Biochemist: This site mixes charged, polar and aromatic side chains, many on loops, so a binder has to compensate for the water it strips from them. The target is a PD(D/E)XK endonuclease domain-containing protein from Pseudomonadota, and the binder is an 84-residue minibinder.

Target: MPIRKTPLHENTLSHYQNHSFEYMLLAWLLNGGWEASKPGVDLGSKTDVQVSDGIKLYRIQVKCLDTPDDNIKVENKWKNAPTPIDYVVYFSKRAKWGYILPAFQGTKKSLKSEGHIRFEQNPEDFLRAFENV

Starting binder: HHYSSRERAIVERRIRAILRALIRILREIMRSGSPRDREVRRILYGALRILDALMRIAEEYGGSKELLEHLKDYREDVVAFMNQ

Backbone model:
């Protein structure tokens, strides 16, 4: 049985959790038949997952929110990205929801704004939201 | 001007539908267009006029604070893109 001998550092746990959502998103897209991948090199790019419809390549950033409350504003963390971001996907760490939205240009935006789509954190509901954004 | 609860709900729904359609157009333009391109800027100035008109209508009928906030947020998004 694997045994943890050293206490997990808080920042390391947060880092692992953020990456787990990226891999979950990738797996959900692949399960839906989408051509999806993760970039192999991180040079400050804000692209966590790439997805293709066979014609265009879309760049997705994944963000985690440590709150169950979706009546919040979210900040633009990709303003200085070297390449454009097409979509941002938010996962709540405390509730079972997520949001997918087009990457915005302003400083912040309401999570519930028009054109943003809530999904329950499961493959079927995510794929529904992704196909309608 | 006096608006019934039913009239307000109808107007609110129509503004939200117009905003959804506008967002789809703006997304494609801002994804593929240059903020310095003359034709892109012309379309975006038109979008700003539409957003301003929708905000005025929402204020007149006493629209939800949520809708007014969303309209302002998208207006800011367009302005930020054009100022790149």
């Amino acid at each position: 049985m694997p045994i943890r001998k050293t206490p997990l550092h808080e920042n390391t746990l947060s880092h692992y959790q953020n990456h787990s959502f990226e891999y979950m998103l990738l797996a959900w897209l692949l399960n839906g038949g989408w051509e999806a991948s993760k970039p192999g090199v991180d040079l400050g790019s804000k692209t966590d997952v790439q997805v293709s419809d066979g014609i265009k390549l879309y760049r997705i950033q994944v963000k985690c929110l440590d709150t169950p409350d979706d009546n919040i504003k979210v900040e633009n963390k990709w303003k200085n990205a070297p390449t454009p971001i097409d979509y941002v996907v938010y996962f709540s760490k405390r509730a079972k929801w997520g949001y997918i939205l087009p990457a915005f240009q302003g400083t912040k935006k309401s999570l519930k704004s028009e054109g943003h789509i809530r999904f329950e954190q499961n493959p079927e509901d995510f794929l529904r939201a992704f196909e309608n954004v | 001007h006096h608006y019934s609860s039913r009239e307000r709900a109808i107007v609110e729904r129509r503004i939200r539908a117009i905003l959804r359609a506008l967002i789809r157009i703006l997304r494609e333009i801002m994804r593929s267009g240059s903020p310095r391109d003359r034709e892109v800027r012309r379309i975006l100035y038109g979008a700003l006029r539409i957003l301003d008109a929708l905000m005025r209508i929402a204020e007149e009928y006493g629209g939800s604070k949520e809708l007014l906030e969303h309209l302002k947020d998208y207006r800011e998004d367009v302005v930020a893109f054009m100022n790149q």

Structural biologist: Every structure and binding outcome here is computed, not measured. Each design is compared with the reference, the best binder up to that point.

Biochemist: Does the binder mutation Y74R weaken or strengthen association with the target?

Structural biologist: It is predicted to weaken it. A flexible cation replaces an aromatic ring on helix 3. Neither this design nor the starting binder docks reliably, so contacts can't explain the loss.

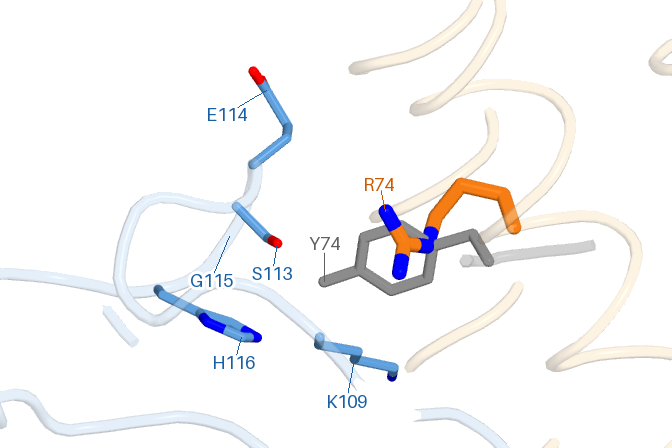
Y74R with target Lys109, Ser113, Glu114, Gly115 and His116, showing the old side chain in gray, the new in orange and target residues in blue. Dashes in these pictures mark polar contacts in a single prediction; the text follows the consensus of the predictions, so the two can differ.

Biochemist: True or false: R20V with R27E would cost some binding.

Structural biologist: True, in the prediction. Helix 1 loses two positive charges and gains a negative one. The docking stays uncertain, and neither mutation can be blamed alone.

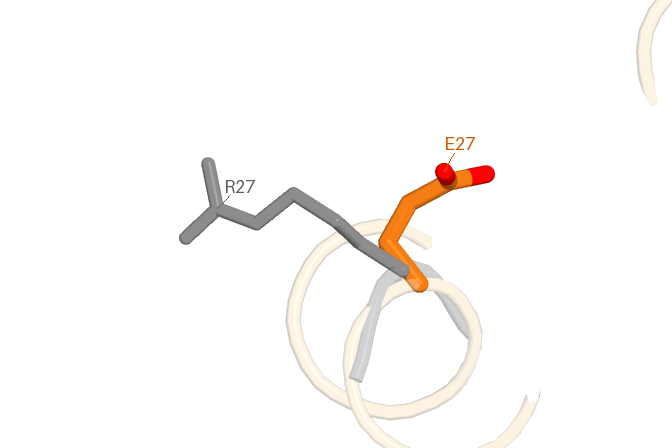
R27E, with the old binder overlaid on the new pose and no target residue near enough to draw.

Biochemist: What is the impact of Y74W on binding strength?

Structural biologist: Predicted strength decreases. Tryptophan is still aromatic, but larger and without the hydroxyl. No dependable pose shows which difference matters.

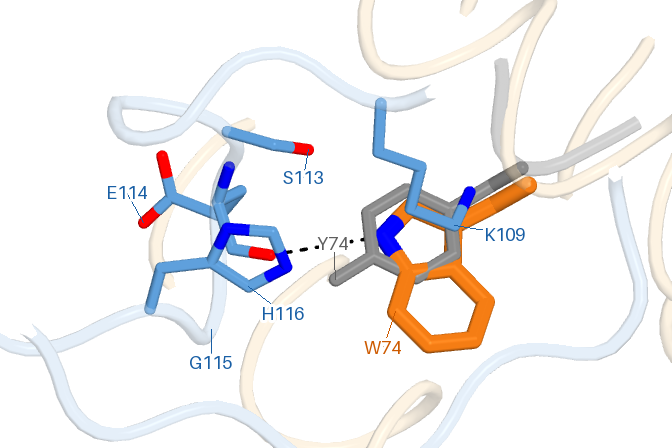
Y74W with target Lys109, Ser113, Glu114, Gly115 and His116.

Biochemist: Is R16Y an upgrade over the reference?

Structural biologist: No, a predicted downgrade. A neutral ring replaces a cation on helix 1, and the binder's placement remains unresolved.

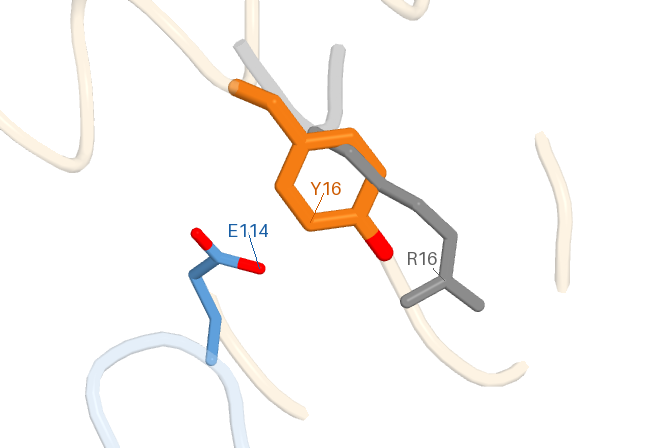
R16Y with target Glu114.

Biochemist: Would an L19N design lose grip?

Structural biologist: Yes, its modelled grip loosens. Asparagine is polar and suits helices less than leucine does, which might unsettle helix 1, though there are no reliable contacts to consult.

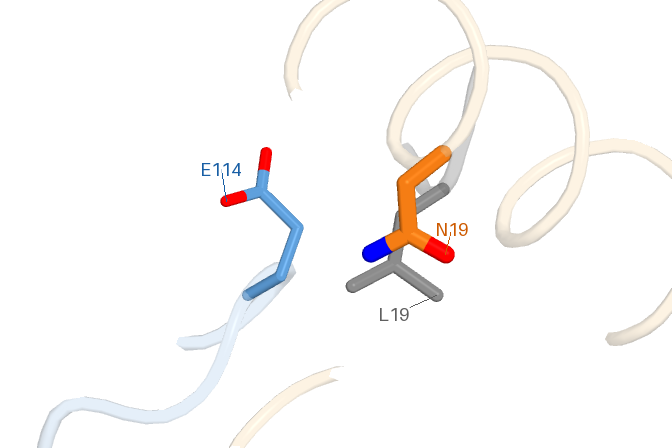
L19N with target Glu114.

Biochemist: Does I23Y weaken or strengthen the association?

Structural biologist: It weakens the computed association. A bulky phenol replaces a branched hydrocarbon on helix 1, again without a settled binding mode.

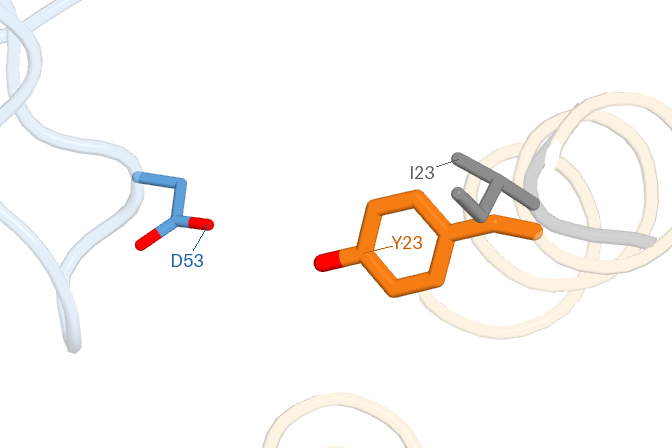
I23Y with target Asp53, the old binder overlaid on the new pose.

Biochemist: True or false: L19F with E69D would cost binding.

Structural biologist: True, a loss is predicted. One mutation enlarges a hydrophobic residue on helix 1, and the other shortens an acid on helix 3. The uncertain complex doesn't separate their effects.

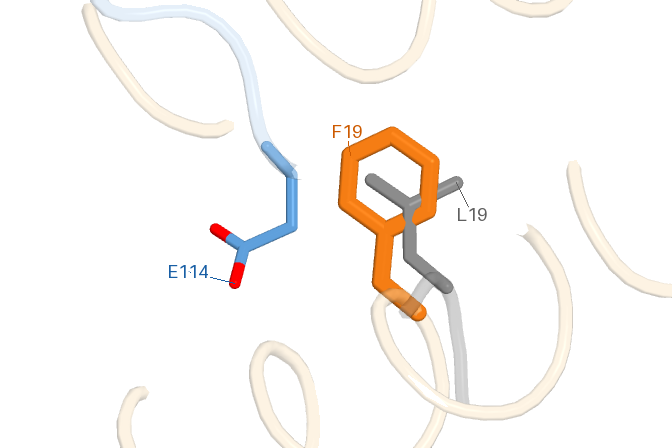
L19F with target Glu114.

Biochemist: How does Y74S affect binding strength?

Structural biologist: Expected strength falls. Serine keeps a hydroxyl on helix 3 but gives up the ring and its reach. The docking is too doubtful to say more.

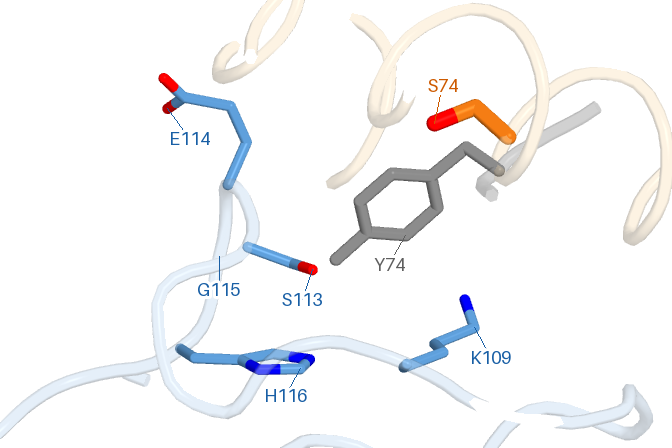
Y74S with target Lys109, Ser113, Glu114, Gly115 and His116.

Biochemist: Is R16M an upgrade?

Structural biologist: No, it is computed to be a downgrade. Methionine keeps a long side chain on helix 1 without the charge, but no trustworthy interface emerges. The starting binder remains the reference.

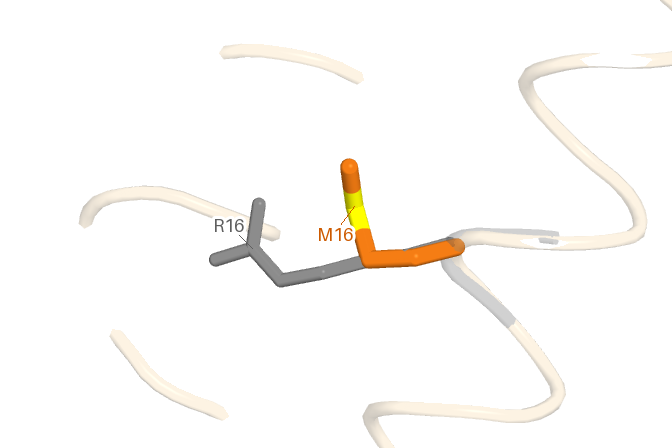
R16M, with the old binder overlaid on the new pose and no target residue near enough to draw.

Biochemist: Would M30F loosen the grip?

Structural biologist: No, the predicted grip tightens. The binder now has a credible pose, with Phe30 on helix 1 resting against target Gln105. A rigid ring may offer a better packing surface than flexible methionine. This design becomes the reference.

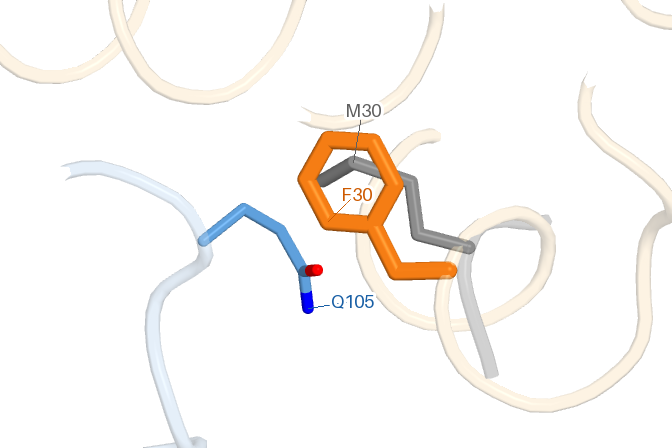
M30F with target Gln105.

Biochemist: On that background, does Y74N weaken or strengthen association?

Structural biologist: It weakens it greatly in the prediction. In the reference, binder Tyr74 lies against target Lys109 and hydrogen-bonds to the backbone of target Glu114. With asparagine, reliable docking disappears, suggesting that tyrosine helps anchor helix 3.

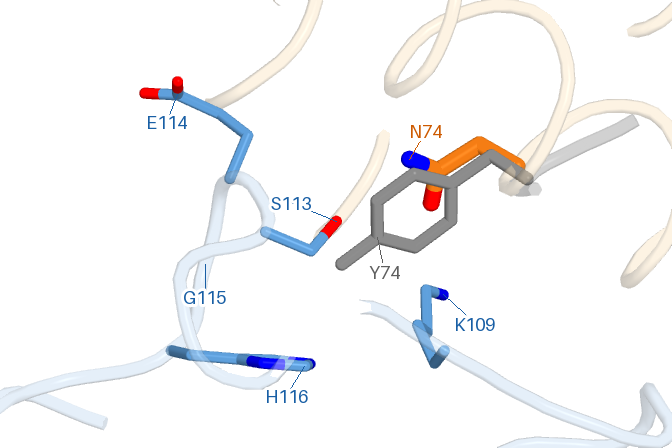
Y74N with target Lys109, Ser113, Glu114, Gly115 and His116.

Biochemist: True or false: E66A with H70D would cost binding.

Structural biologist: False; a large gain is predicted. On helix 3, binder His70 simply touches target Ser113. Asp70 keeps that contact and hydrogen-bonds to both Ser113 and the target's Glu114 backbone, plausibly because a compact carboxylate fits the loop's hydrogen-bond donors. Elsewhere, binder Glu28 gains a salt bridge to target Lys56.

Binder position 66 makes no persistent target contact before or after, although alanine could stabilize the helix. The mutations arrive together, so the credit belongs to the pair, and both enter the reference.

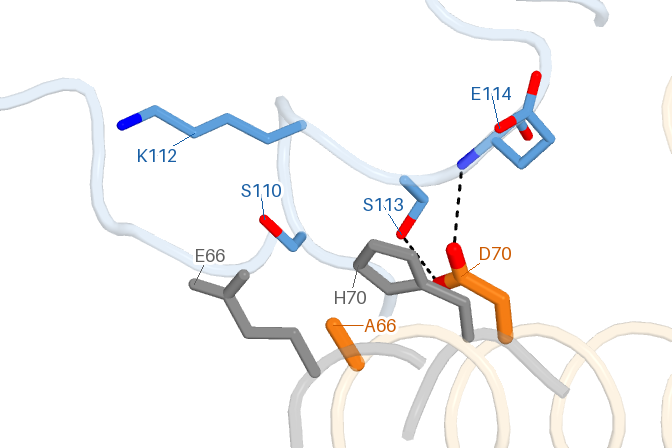
H70D and E66A with target Ser110, Lys112, Ser113 and Glu114.

Biochemist: What does E69D alone do to binding strength?

Structural biologist: Computed strength decreases. Binder Glu69 on helix 3 forms a salt bridge with target Lys73, whereas aspartate, probably too short, finds no lasting partner. The binder's Asp73 pairs with that lysine instead, apparently without making up the loss.

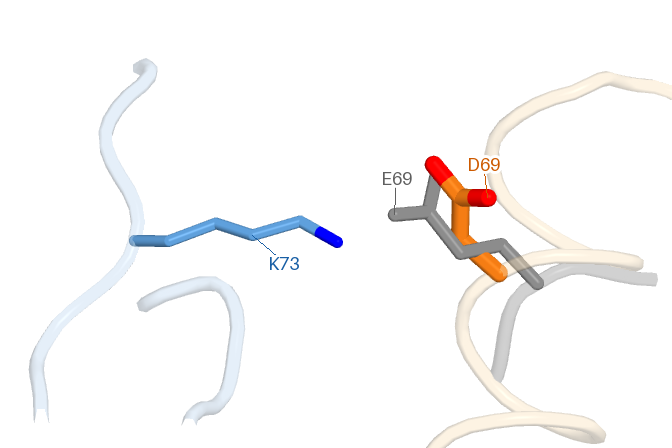
E69D with target Lys73.

Biochemist: Is Y74N an upgrade now that the reference carries E66A and H70D?

Structural biologist: No, it's a predicted downgrade, though the binder stays docked. Its Asn74 hydrogen-bonds to target Lys109 but loses tyrosine's packing against target Phe104 and Lys109, along with the bond to the Glu114 backbone. Binder Asp70 also sits near the like charge of target Glu114, while binder Asp73 pairs with target Lys73. Since arginine, tryptophan and serine also fare worse, tyrosine's particular combination of ring and hydroxyl seems to matter.

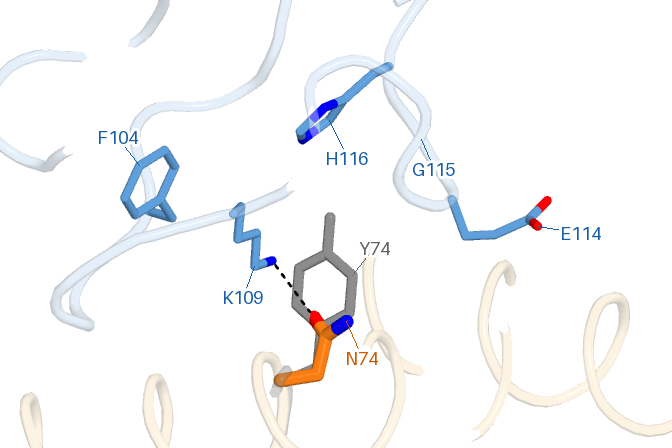
Y74N with target Phe104, Lys109, Glu114, Gly115 and His116.

Biochemist: Would an R31Y design lose grip?

Structural biologist: Yes, its grip is expected to loosen. Binder Arg31 on helix 1 leans on target Tyr58 and forms a salt bridge with target Asp86. Tyrosine touches target Lys56 and Asp86 but cannot pair charges, which likely explains the loss. The bridge from binder Asp73 to target Lys73 appears here too.

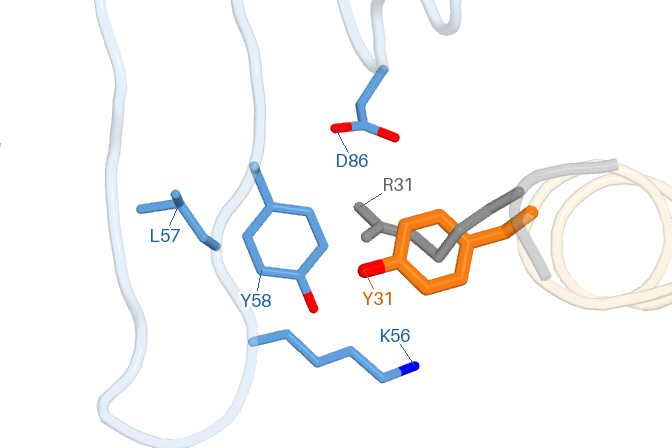
R31Y with target Lys56, Leu57, Tyr58 and Asp86.

Biochemist: Does G63L with E69D weaken or strengthen association?

Structural biologist: It weakens the modelled association. Binder position 63, in a loop, has no stable target contact as either residue. Asp69 again gives up target Lys73 to binder Asp73, and binder Glu28 loses its bridge to target Lys56. E69D is unfavorable alone, so leucine's contribution is unclear.

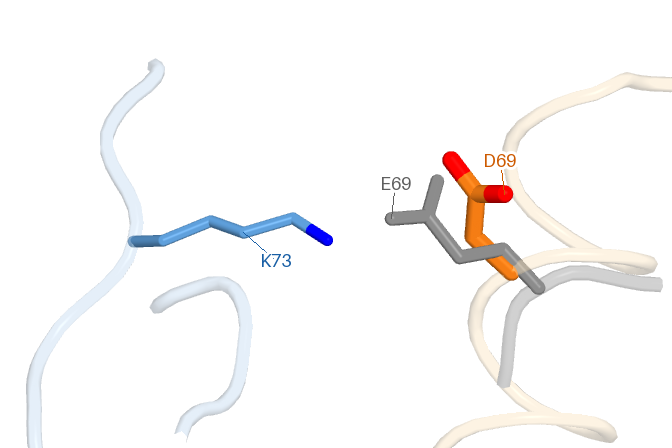
E69D with target Lys73.

Biochemist: True or false: I23D with E69G would cost binding.

Structural biologist: True, and the predicted loss is large. In the reference, binder Ile23 nestles against target Phe104 and Glu114, and binder Glu69 pairs with target Lys73. The new design has no convincing pose. Aspartate would put a charge beside a hydrophobic ring and another acid, while glycine removes a salt bridge and may loosen helix 3. Either or both could be responsible.

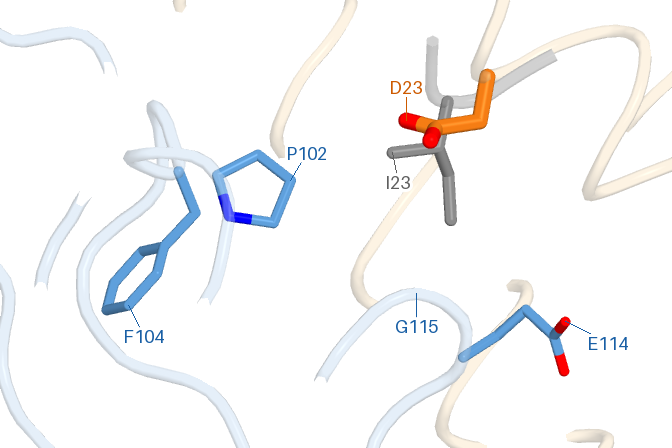
I23D with target Pro102, Phe104, Glu114 and Gly115.

Biochemist: What is the impact of R27H?

Structural biologist: Predicted binding strength increases. On helix 1, binder Arg27 hydrogen-bonds to the target backbone at Ile85 and Asp86, forms a salt bridge with Asp86, and contacts Pro102 and Phe104. Histidine keeps that packing and the Asp86 backbone bond, drops the other two links, and adds contact with target Tyr87. Elsewhere, binder Asp77 meets target Gly106, and binder Glu69 loses its bridge to target Lys73. A compact ring may fit this ring-lined patch well enough to outweigh the lost charge pairs. The mutation is kept.

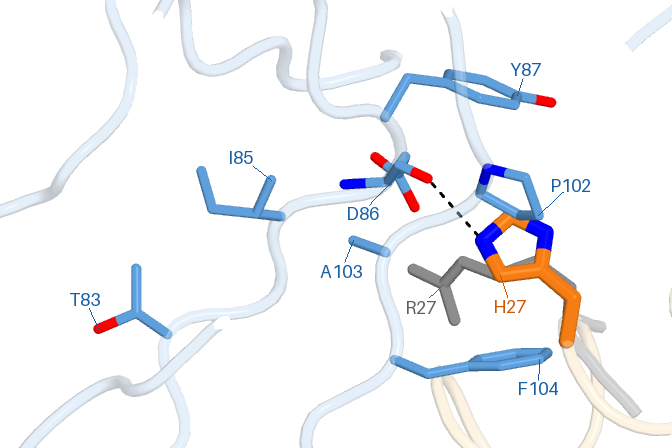
R27H with target Thr83, Ile85, Asp86, Tyr87, Pro102, Ala103 and Phe104.

Biochemist: Which design is best overall?

Structural biologist: The one carrying R27H, M30F, E66A and H70D. It is predicted to bind far better than the start, with a confidently modelled interface.

Final binder: HHYSSRERAIVERRIRAILRALIRILHEIFRSGSPRDREVRRILYGALRILDALMRIAEEYGGSKALLEDLKDYREDVVAFMNQ

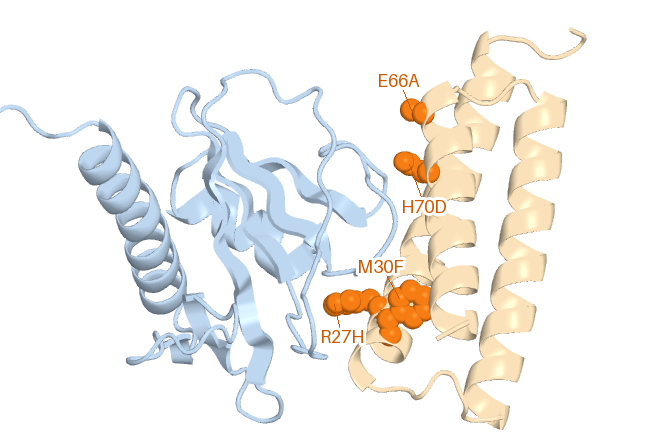
The final complex, with the target pale blue, the binder pale orange and side chains that differ from the start as orange spheres.

Biochemist: So what does this target want from a binder?

Structural biologist: The predictions favor hydrophobic and ring-bearing side chains around target Phe104, supplied by binder Ile23, Leu26, His27 and Phe30 on helix 1 and Tyr74 on helix 3. Histidine is preferred to arginine at 27, phenylalanine to methionine at 30, and tyrosine to every replacement tried at 74.

Around that core, they favor matched polar partners. Binder Arg16 and Arg20 pair with target Glu114, which binder Leu19 also touches, and binder Arg31 pairs with target Asp86. Short acids suit the target's loops: binder Asp70 bonds to target Ser113 and the Glu114 backbone, and binder Asp77 to target Thr107 and Lys109. Binder Leu26 and Asp77 are never mutated, so their value rests on modelled contacts alone.

The predictions disfavor removing the binder's positive charge at 16 or 31, placing asparagine at 19 or tyrosine at 23, and shortening Glu69, even though the final design does without its salt bridge. An acid at 23, beside target Phe104 and Glu114, also looks worth avoiding, although it appears only alongside another mutation.